# Fitting a minibinder to a ferredoxin domain

A phenylalanine sits in a loop of our target, a (2Fe-2S) ferredoxin domain-containing protein from Cryosericum. What should a 94-residue minibinder place around it?

Target sequence: MKSLYICMGSACHLKSAQSILDVFRRKIQEHQLEDVVELKGSFCLGMCAEAVPVKVNDTIVHGITVENASEMFDREVMPLIRGA

Starting binder: NPPLSDKEIKEILKDFYKVNKLIIKLAKYFVKNNISEDKVEEELEENLSELFREFRRKLRKIIRKYGKNGWITEKYEPVIEDIRVNIRILRAQQ

Folding the sequences together gives this model.
């Protein structure tokens, strides 16, 4: 079971974090990942200027926005969820 | 852990918003008093002012409410870094 943290800290745009969380929940459901990954909130993960960082276990993925959240999940996040 | 419902997500974000507002106030305290960001952890443990007491109460509440079920991390390091980031932002604006 891996942990997927979404930054909900004070420097992040909470509206963006909420939208990204909604996209990730849908992706987790669509790919049947509910038993593989737990979606969680976190305070600062670093580098929060215009994008929302997320973290899969100990690996941080930067540069996620509302506009690219679906693509970034497929390209960057899901391989970390499914990888060793 | 059960899946997060829409209601639970809104509640979590509302509670983060409340804590985040205090984080910004704490960062302003550091900037106003010329206190180094290296002192954030020390101040969180030792400062007895009402601002810091209120922050500790709200932080403990969000961790107690969501940390046991694994919905947020119980670690303090992200909170410390969140305050430091805001100190840096505020100083850069001056």
């Amino acid at each position: 079971m891996k942990s997927l943290y979404i930054c909900m800290g004070s420097a992040c745009h909470l509206k963006s974090a909420q939208s990204i969380l909604d996209v990730f929940r849908r992706k987790i459901q669509e790919h049947q990942l509910e038993d593989v990954v737990e979606l969680k909130g976190s305070f600062c993960l670093g580098m929060c200027a215009e994008a929302v960082p997320v973290k899969v276990n100990d690996t941080i993925v930067h540069g996620i926005t509302v506009e690219n959240a679906s693509e970034m999940f497929d390209r960057e996040v899901m391989p970390l969820i499914r990888g060793a | 852990n059960p899946p997060l419902s829409d209601k639970e997500i809104k509640e979590i974000l509302k509670d983060f918003y409340k804590v985040n507002k205090l984080i910004i106030k704490l960062a302003k305290y550091f900037v106003k008093n010329n206190i180094s960001e290296d002192k954030v952890e020390e101040e969180l443990e030792e400062n007895l002012s009402e601002l810091f007491r209120e922050f500790r109460r709200k932080l403990r509440k969000i961790i107690r409410k969501y940390g046991k079920n694994g919905w947020i991390t119980e670690k303090y390091e992200p909170v410390i870094e969140d305050i430091r980031v805001n100190i840096r932002i505020l100083r850069a604006q001056q």

That residue is target Phe43. The site also includes the loop from Met8 to Ala11, the strand from Glu38 to Ser42, and a helix bearing Leu14 and Arg25. Every structure and change in binding here is computed, not measured. All mutations are in the binder, and each trial starts from the parent, the best design so far.

## Trial 1: isoleucine in place of Val19 and Leu44, phenylalanine in place of Trp71, glutamine in place of Thr73

Problem. Val19, in helix 1, touches target Phe43, while Leu44 has no steady partner. Loop residues Trp71 and Thr73 meet the target's Gly41 backbone and Tyr5, respectively. Does the variant gain or lose affinity?

Solution. It gains greatly in predicted affinity and becomes the parent. Phe71 keeps the backbone hydrogen bond and now rests against target Met8, Lys40 and Gly41, while Ile19 and Gln73 retain the old partners. The smaller ring may fit better, though no mutation is tested alone.

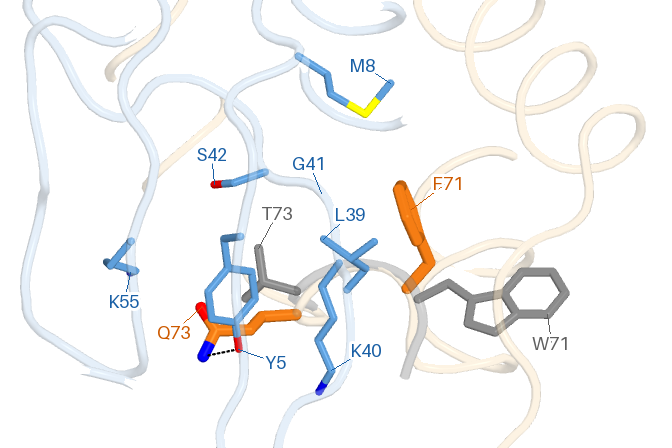
Phenylalanine in place of Trp71 and glutamine in place of Thr73 near target Tyr5, Met8 and Gly41, with old side chains gray, new ones orange and target residues blue. In every panel, a dashed line is a polar contact in that particular model; the text counts only contacts that most of the models share.

## Trial 2: aspartate in place of Asn1, threonine in place of Ile12, leucine in place of Tyr17

Problem. Asn1 grazes target Glu38; in helix 1, Ile12 covers target Met8 and Tyr17 meets target Leu14. Is recognition compromised?

Solution. Yes, severely, in the prediction. Leu17 still reaches target Leu14, but Thr12 only skims Met8 and Asp1 puts negative charge near Glu38. Lost packing and repulsion may both contribute.

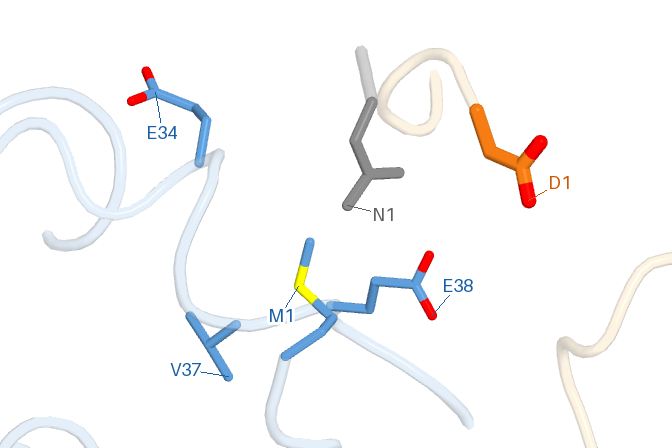
Aspartate in place of Asn1, near target Met1 and Glu38.

## Trial 3: alanine in place of Ile23 and Asp82, histidine in place of Phe71, arginine in place of Asn86

Problem. Ile23 touches target Ser10 and Phe43, and Phe71 lies against the target strand. In helix 4, Asp82 and Asn86 hydrogen-bond to target Ser10. Stronger binding, or weaker?

Solution. Much weaker, as modelled, with no reliable placement of the binder. Stripping away partners of target Ser10 is one plausible cause.

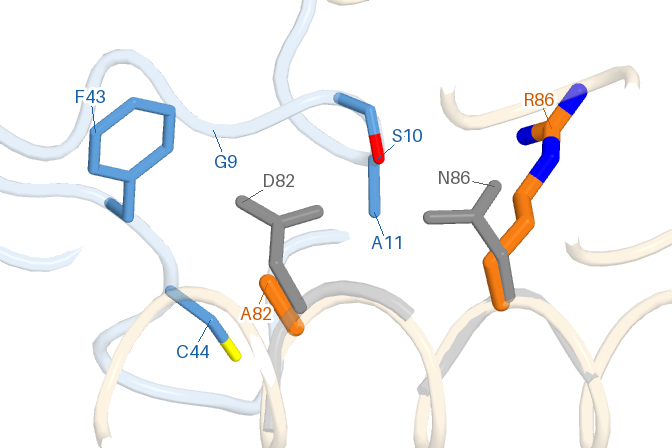
Alanine in place of Asp82 and arginine in place of Asn86, overlaid on the parent's pose near target Ser10 and Cys44.

## Trial 4: histidine in place of Asn1, glutamate in place of Ser5, threonine in place of Leu13, tryptophan in place of Phe16

Problem. Asn1 brushes target Glu38, and Ser5's backbone bonds to target Arg25. In helix 1, Leu13 and Phe16 share target Met8. Is complex formation favoured or disfavoured?

Solution. It is predicted to be strongly disfavoured. His1 bonds to target Glu38 and Trp16 reaches target Leu14, but Thr13 loses both Met8 and Leu14. Threonine may be too small and polar for this patch, or tryptophan too bulky.

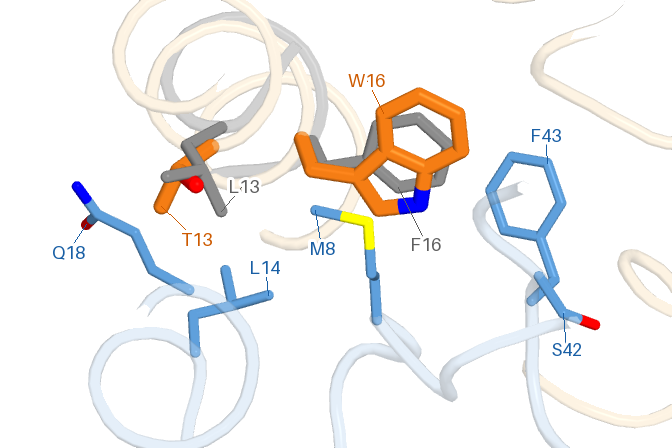
Tryptophan in place of Phe16 and threonine in place of Leu13, near target Met8, Leu14 and Gln18.

## Trial 5: isoleucine in place of Phe16, glutamine in place of Ile72, valine in place of Gln73

Problem. Phe16 spans target Met8 and Phe43; Ile72 and Gln73 touch target Gly41 and Tyr5. Is this a poorer binder than the parent?

Solution. Yes, far poorer by prediction, and its position is uncertain. Losing the ring between two hydrophobic target residues may matter.

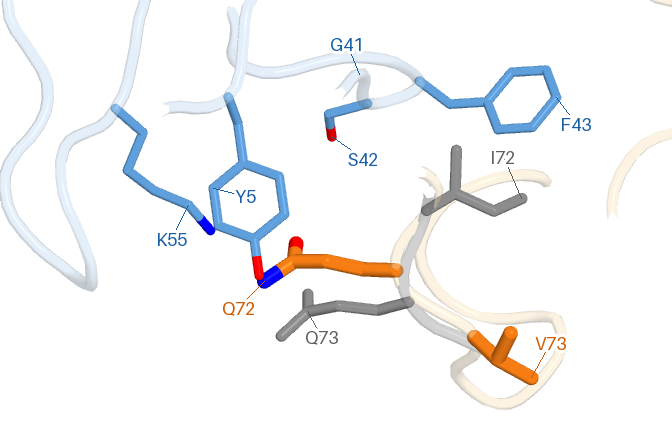
Glutamine in place of Ile72 and valine in place of Gln73, overlaid on the parent's pose near target Tyr5 and Gly41.

## Trial 6: glutamine in place of Asp6, asparagine in place of Gln73, alanine in place of Asp82

Problem. Asp6 forms a salt bridge with target Arg25, Gln73 touches target Tyr5, and Asp82 bonds to target Ser10 and Cys44. How would you characterise the outcome?

Solution. Predicted binding is badly impaired, and no trustworthy complex emerges. Glutamine cannot form the salt bridge, nor alanine the side-chain hydrogen bonds; either loss could contribute.

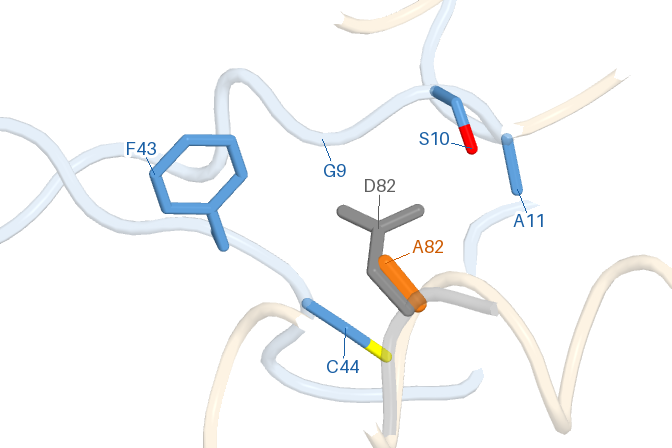
Alanine in place of Asp82, overlaid on the parent's pose near target Ser10 and Cys44.

## Trial 7: lysine in place of Asn1, methionine in place of Phe71, aspartate in place of Val85

Problem. Asn1 skims target Glu38, Phe71 covers target Met8 and Lys40, and Val85, in helix 4, meets target Cys44. Is affinity gained or lost?

Solution. Computed affinity falls sharply. Met71 keeps only the backbone bond to target Gly41, and Asp85 has no lasting contact. Both positions probably benefit from nonpolar packing.

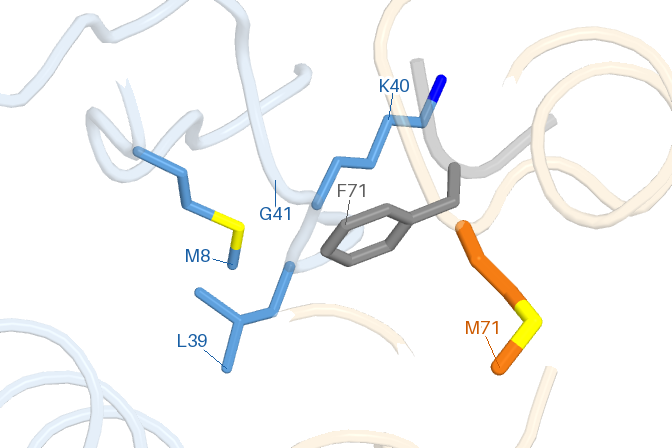
Methionine in place of Phe71, near target Met8, Lys40 and Gly41.

## Trial 8: isoleucine in place of Tyr17, methionine in place of Ile24, threonine in place of Glu81, glycine in place of Asp82

Problem. Tyr17, Ile24 and Glu81 touch target Leu14, Ser10 and Cys44, respectively, and Asp82 bonds to the latter two. Does recognition suffer?

Solution. Yes, predicted recognition suffers greatly, leaving no dependable arrangement to inspect. Glycine removes the carboxylate and may also loosen helix 4.

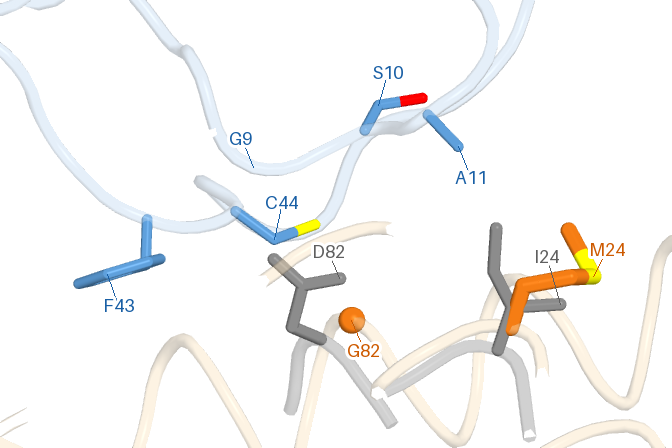
Glycine in place of Asp82 and methionine in place of Ile24, near target Ser10 and Cys44.

## Trial 9: valine in place of Ile23, glutamine in place of Phe71, lysine in place of Asn86

Problem. Ile23 spans target Ser10 and Phe43, Phe71 covers target Met8 and Lys40, and Asn86 bonds to Ser10. Which word fits: stronger or weaker?

Solution. Weaker, by a wide predicted margin. Val23 loses target Phe43, Lys86 loses the hydrogen bond, and Gln71 holds only the backbone bond. As with methionine, that bond seems no substitute for the ring's packing.

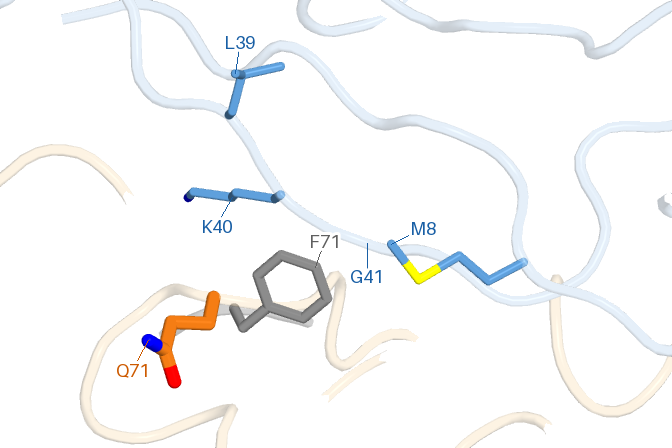
Glutamine in place of Phe71, near target Met8, Lys40 and Gly41.

## Trial 10: proline in place of Leu4, isoleucine in place of Asn20, aspartate in place of Gln73, glutamate in place of Asn86

Problem. Leu4's backbone bonds to target Arg25, and Gln73 touches target Tyr5. Asn20, in helix 1, and Asn86 bond to the target's Ser10 loop. Do these mutations favour the complex?

Solution. They heavily disfavour it in the prediction, which gives no credible placement. Disrupted hydrogen bonding to the loop is a possible reason.

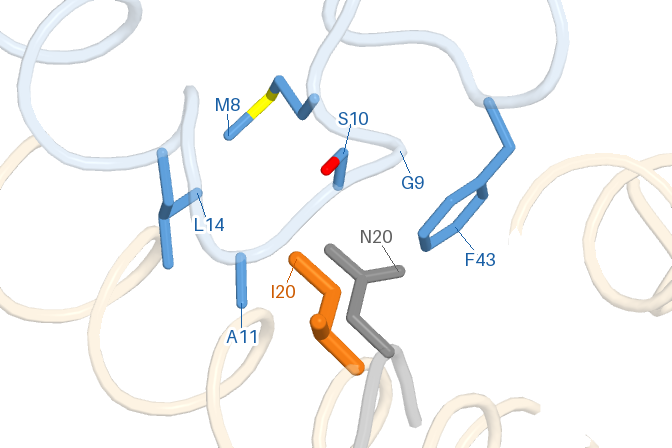
Isoleucine in place of Asn20, near target Met8, Gly9 and Ser10.

## Trial 11: methionine in place of Ile9, glycine in place of Pro78, threonine in place of Asp82

Problem. Ile9 leans on target Arg25 and Pro78 on target Phe43, while Asp82 links target Ser10 and Cys44. What happens to binding?

Solution. Modelled binding is greatly impaired, and the geometry is unresolved. Threonine may be unable to reproduce aspartate's bonds, and glycine offers Phe43 little surface.

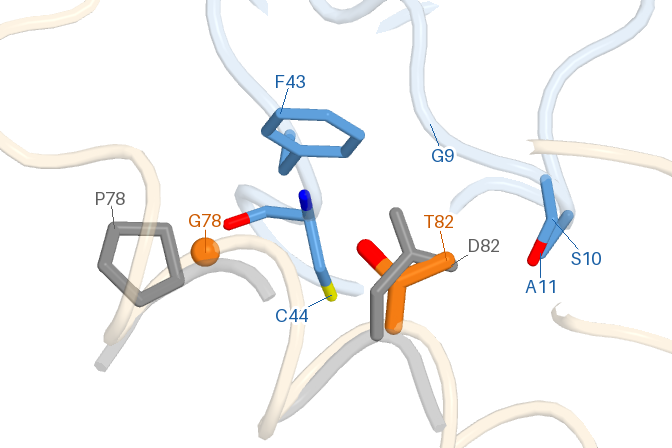
Threonine in place of Asp82 and glycine in place of Pro78, overlaid on the parent's pose near target Ser10 and Phe43.

## Trial 12: lysine in place of Ile72, aspartate in place of Glu81, histidine in place of Asn86

Problem. The outgoing residues contact target Gly41, Cys44 and Ser10, in that order. Is the variant poorer than its parent?

Solution. Yes, it is expected to bind far less well. Lys72 leaves the target, and Ile24 and Ile62 lose packing, yet Asp81 and His86 keep their partners and new contacts appear elsewhere. The contacts do not readily explain so large a drop.

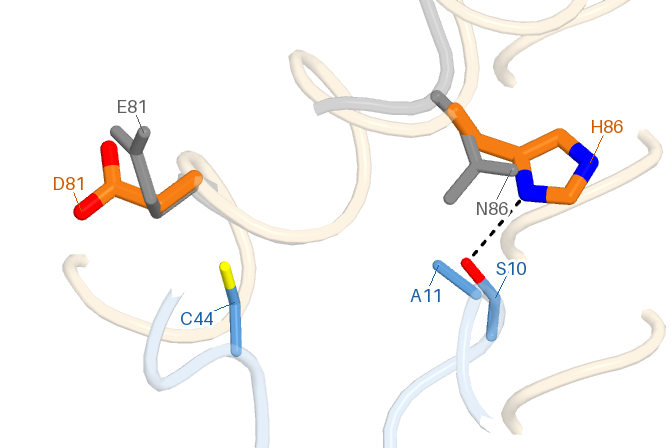
Histidine in place of Asn86 and aspartate in place of Glu81, near target Ser10 and Cys44.

## Trial 13: alanine in place of Ile12, proline in place of Val79, tyrosine in place of Asn86

Problem. Ile12 covers target Met8, Val79 meets target Phe43, and Asn86 bonds to target Ser10. How does binding fare?

Solution. It is severely impaired in the prediction, with no convincing bound arrangement. Proline could distort helix 4, alanine could uncover Met8, and tyrosine could crowd Ser10.

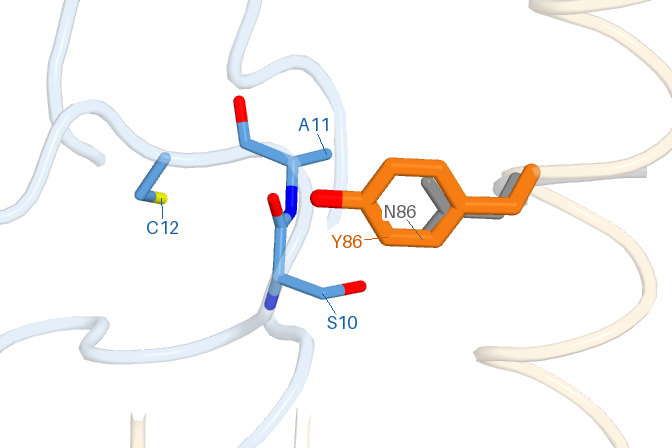
Tyrosine in place of Asn86, overlaid on the parent's pose near target Ser10 and Ala11.

## Trial 14: aspartate in place of Gln73, isoleucine in place of Val79, leucine in place of Glu81

Problem. The outgoing residues rest against target Tyr5, Phe43 and Cys44, respectively. Does affinity rise or fall?

Solution. Predicted affinity rises, and this variant becomes the parent. Asp73 adds a hydrogen bond to target Tyr5 and a salt bridge to target Lys40, while Ile79 and Leu81 offer the old partners more hydrophobic surface. Any of these may help. Asp73 also appears in trial 10, where its companions may mask a benefit.

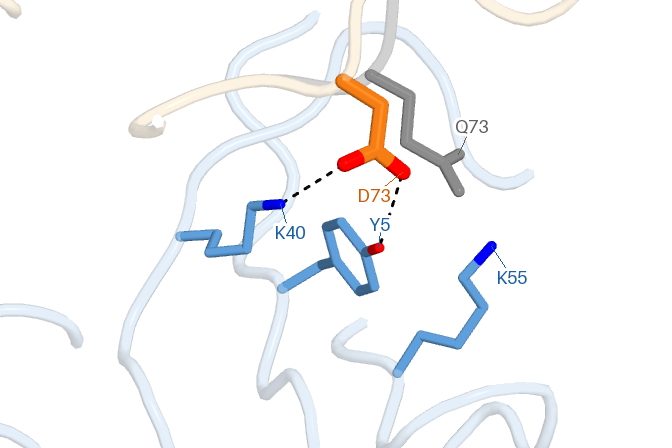
Aspartate in place of Gln73, near target Tyr5, Lys40 and Lys55.

## Trial 15: leucine in place of Ile23, asparagine in place of Gly70, Pro78 and Leu81

Problem. Ile23 and Pro78 touch target Phe43, Leu81 meets target Cys44, and loop residue Gly70 grazes target Lys40. Is recognition compromised?

Solution. Yes, markedly, as computed. Asn78 gains a bond to target Ser42, but Asn81 only brushes Cys44, and helix 1 loses some packing. Polar side chains may suit this hydrophobic patch poorly, although the earlier parent accommodates Glu81.

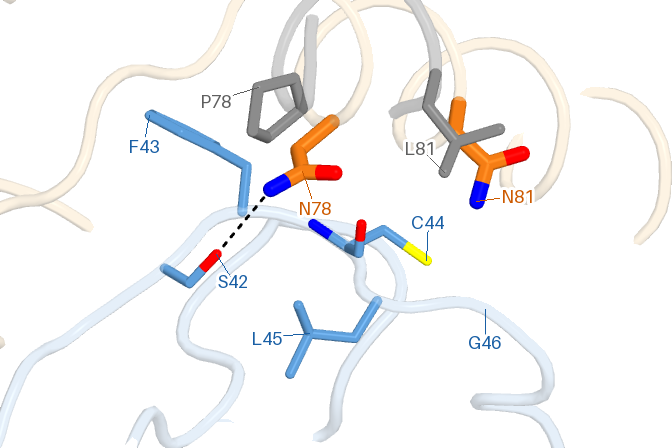
Asparagine in place of Pro78 and Leu81, near target Ser42, Phe43 and Cys44.

## Trial 16: serine in place of Asp6, arginine in place of Tyr17, phenylalanine in place of Asp73, glutamate in place of Asp82

Problem. Asp6 and Asp73 pair with target Arg25 and Lys40, Tyr17 touches target Leu14, and Asp82 bonds to target Ser10 and Cys44. Stronger or weaker?

Solution. Far weaker by prediction, with no clear docking position. Both salt-bridging aspartates are gone, and glutamate at 82 may be too long despite keeping the charge.

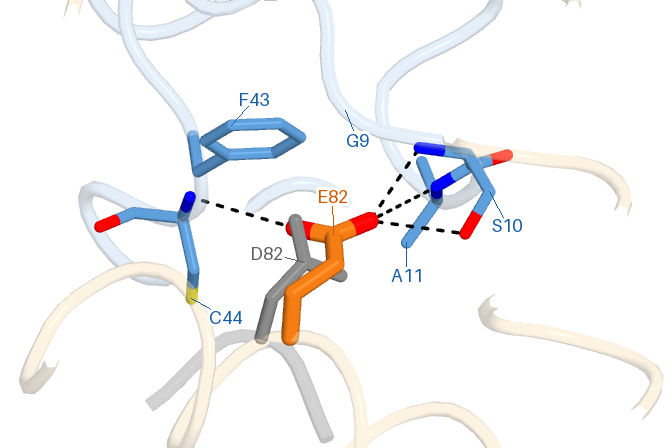
Glutamate in place of Asp82, near target Ser10 and Cys44.

## Trial 17: methionine in place of Ile23, tyrosine in place of Gly70, threonine in place of Phe71, glutamine in place of Ile72

Problem. Ile23 meets target Ser10 and Phe43. Phe71 nestles among target Met8, Leu21 and Lys40, while its neighbours skim the strand. Is complex formation favoured or disfavoured?

Solution. Strongly disfavoured, in a model too uncertain to show contacts. Losing the ring at 71 is again a reasonable suspect.

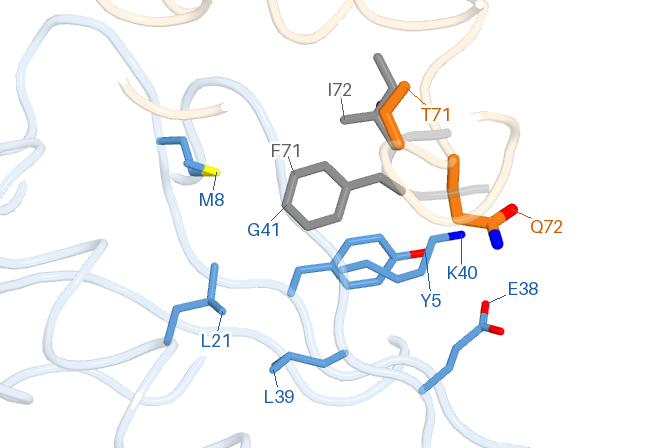
Threonine in place of Phe71 and glutamine in place of Ile72, overlaid on the parent's pose near target Met8, Leu21 and Lys40.

## Trial 18: proline in place of Leu4, isoleucine in place of Asn20, lysine in place of Asn33

Problem. Leu4's backbone bonds to target Arg25, Asn20 bonds to the backbone of target Met8 and Gly9, and Asn33 has no regular partner. Is this a poorer binder?

Solution. Yes, a much poorer one is predicted. Pro4 preserves its bond, but Ile20 merely rests against target Gly9 and Ser10, and Asp82 loses its bond to target Cys44. Covering polar backbone groups without bonding to them is probably costly.

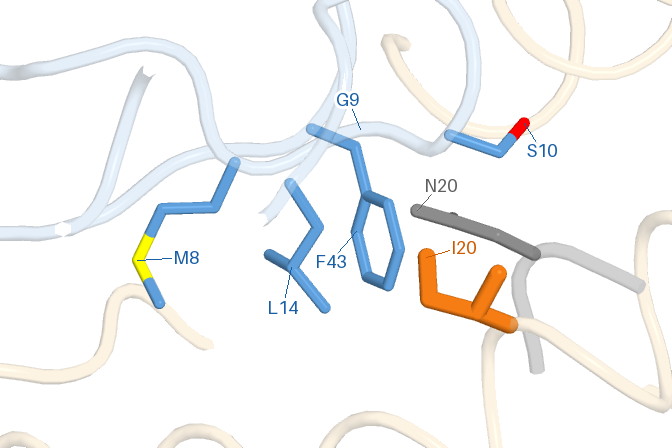
Isoleucine in place of Asn20, beside target Met8, Gly9 and Ser10.

## What does this target want?

The best predicted design is that of trial 14, which also carries the mutations of trial 1 and far surpasses the start.

Final binder: NPPLSDKEIKEILKDFYKINKLIIKLAKYFVKNNISEDKVEEEIEENLSELFREFRRKLRKIIRKYGKNGFIDEKYEPIILDIRVNIRILRAQQ

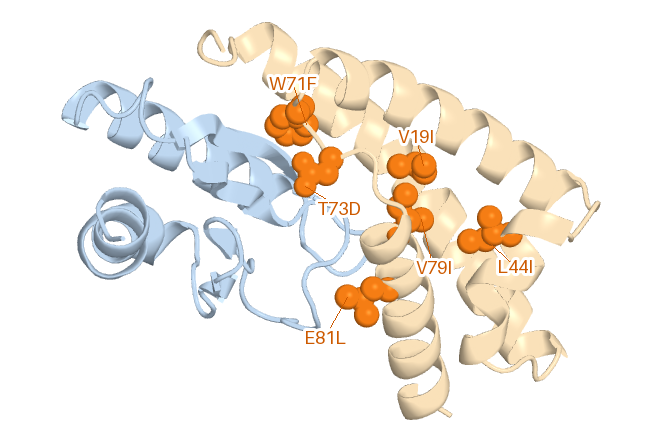
The final complex, with the target pale blue, the binder pale orange and side chains that differ from the start as orange spheres.

Because mutations always come in groups, preferences at single positions are inferences. The predictions favour a hydrophobic enclosure for target Phe43, built from binder Phe16, Ile19, Ile23, Ile62, Pro78 and Ile79. They favour Ile12, Leu13 and the ring of Phe71 over target Met8, with nonpolar Leu81 and Val85 beside target Cys44.

Around that core they favour short polar side chains: Asn20, Asp82 and Asn86 for the target's Ser10 loop, Asp73 for target Tyr5 and Lys40, and Asp6 for target Arg25. They argue against shrinking the core residues or making them polar, putting a hydrophobic residue at 20, and replacing Phe71, Asp82 or Asn86.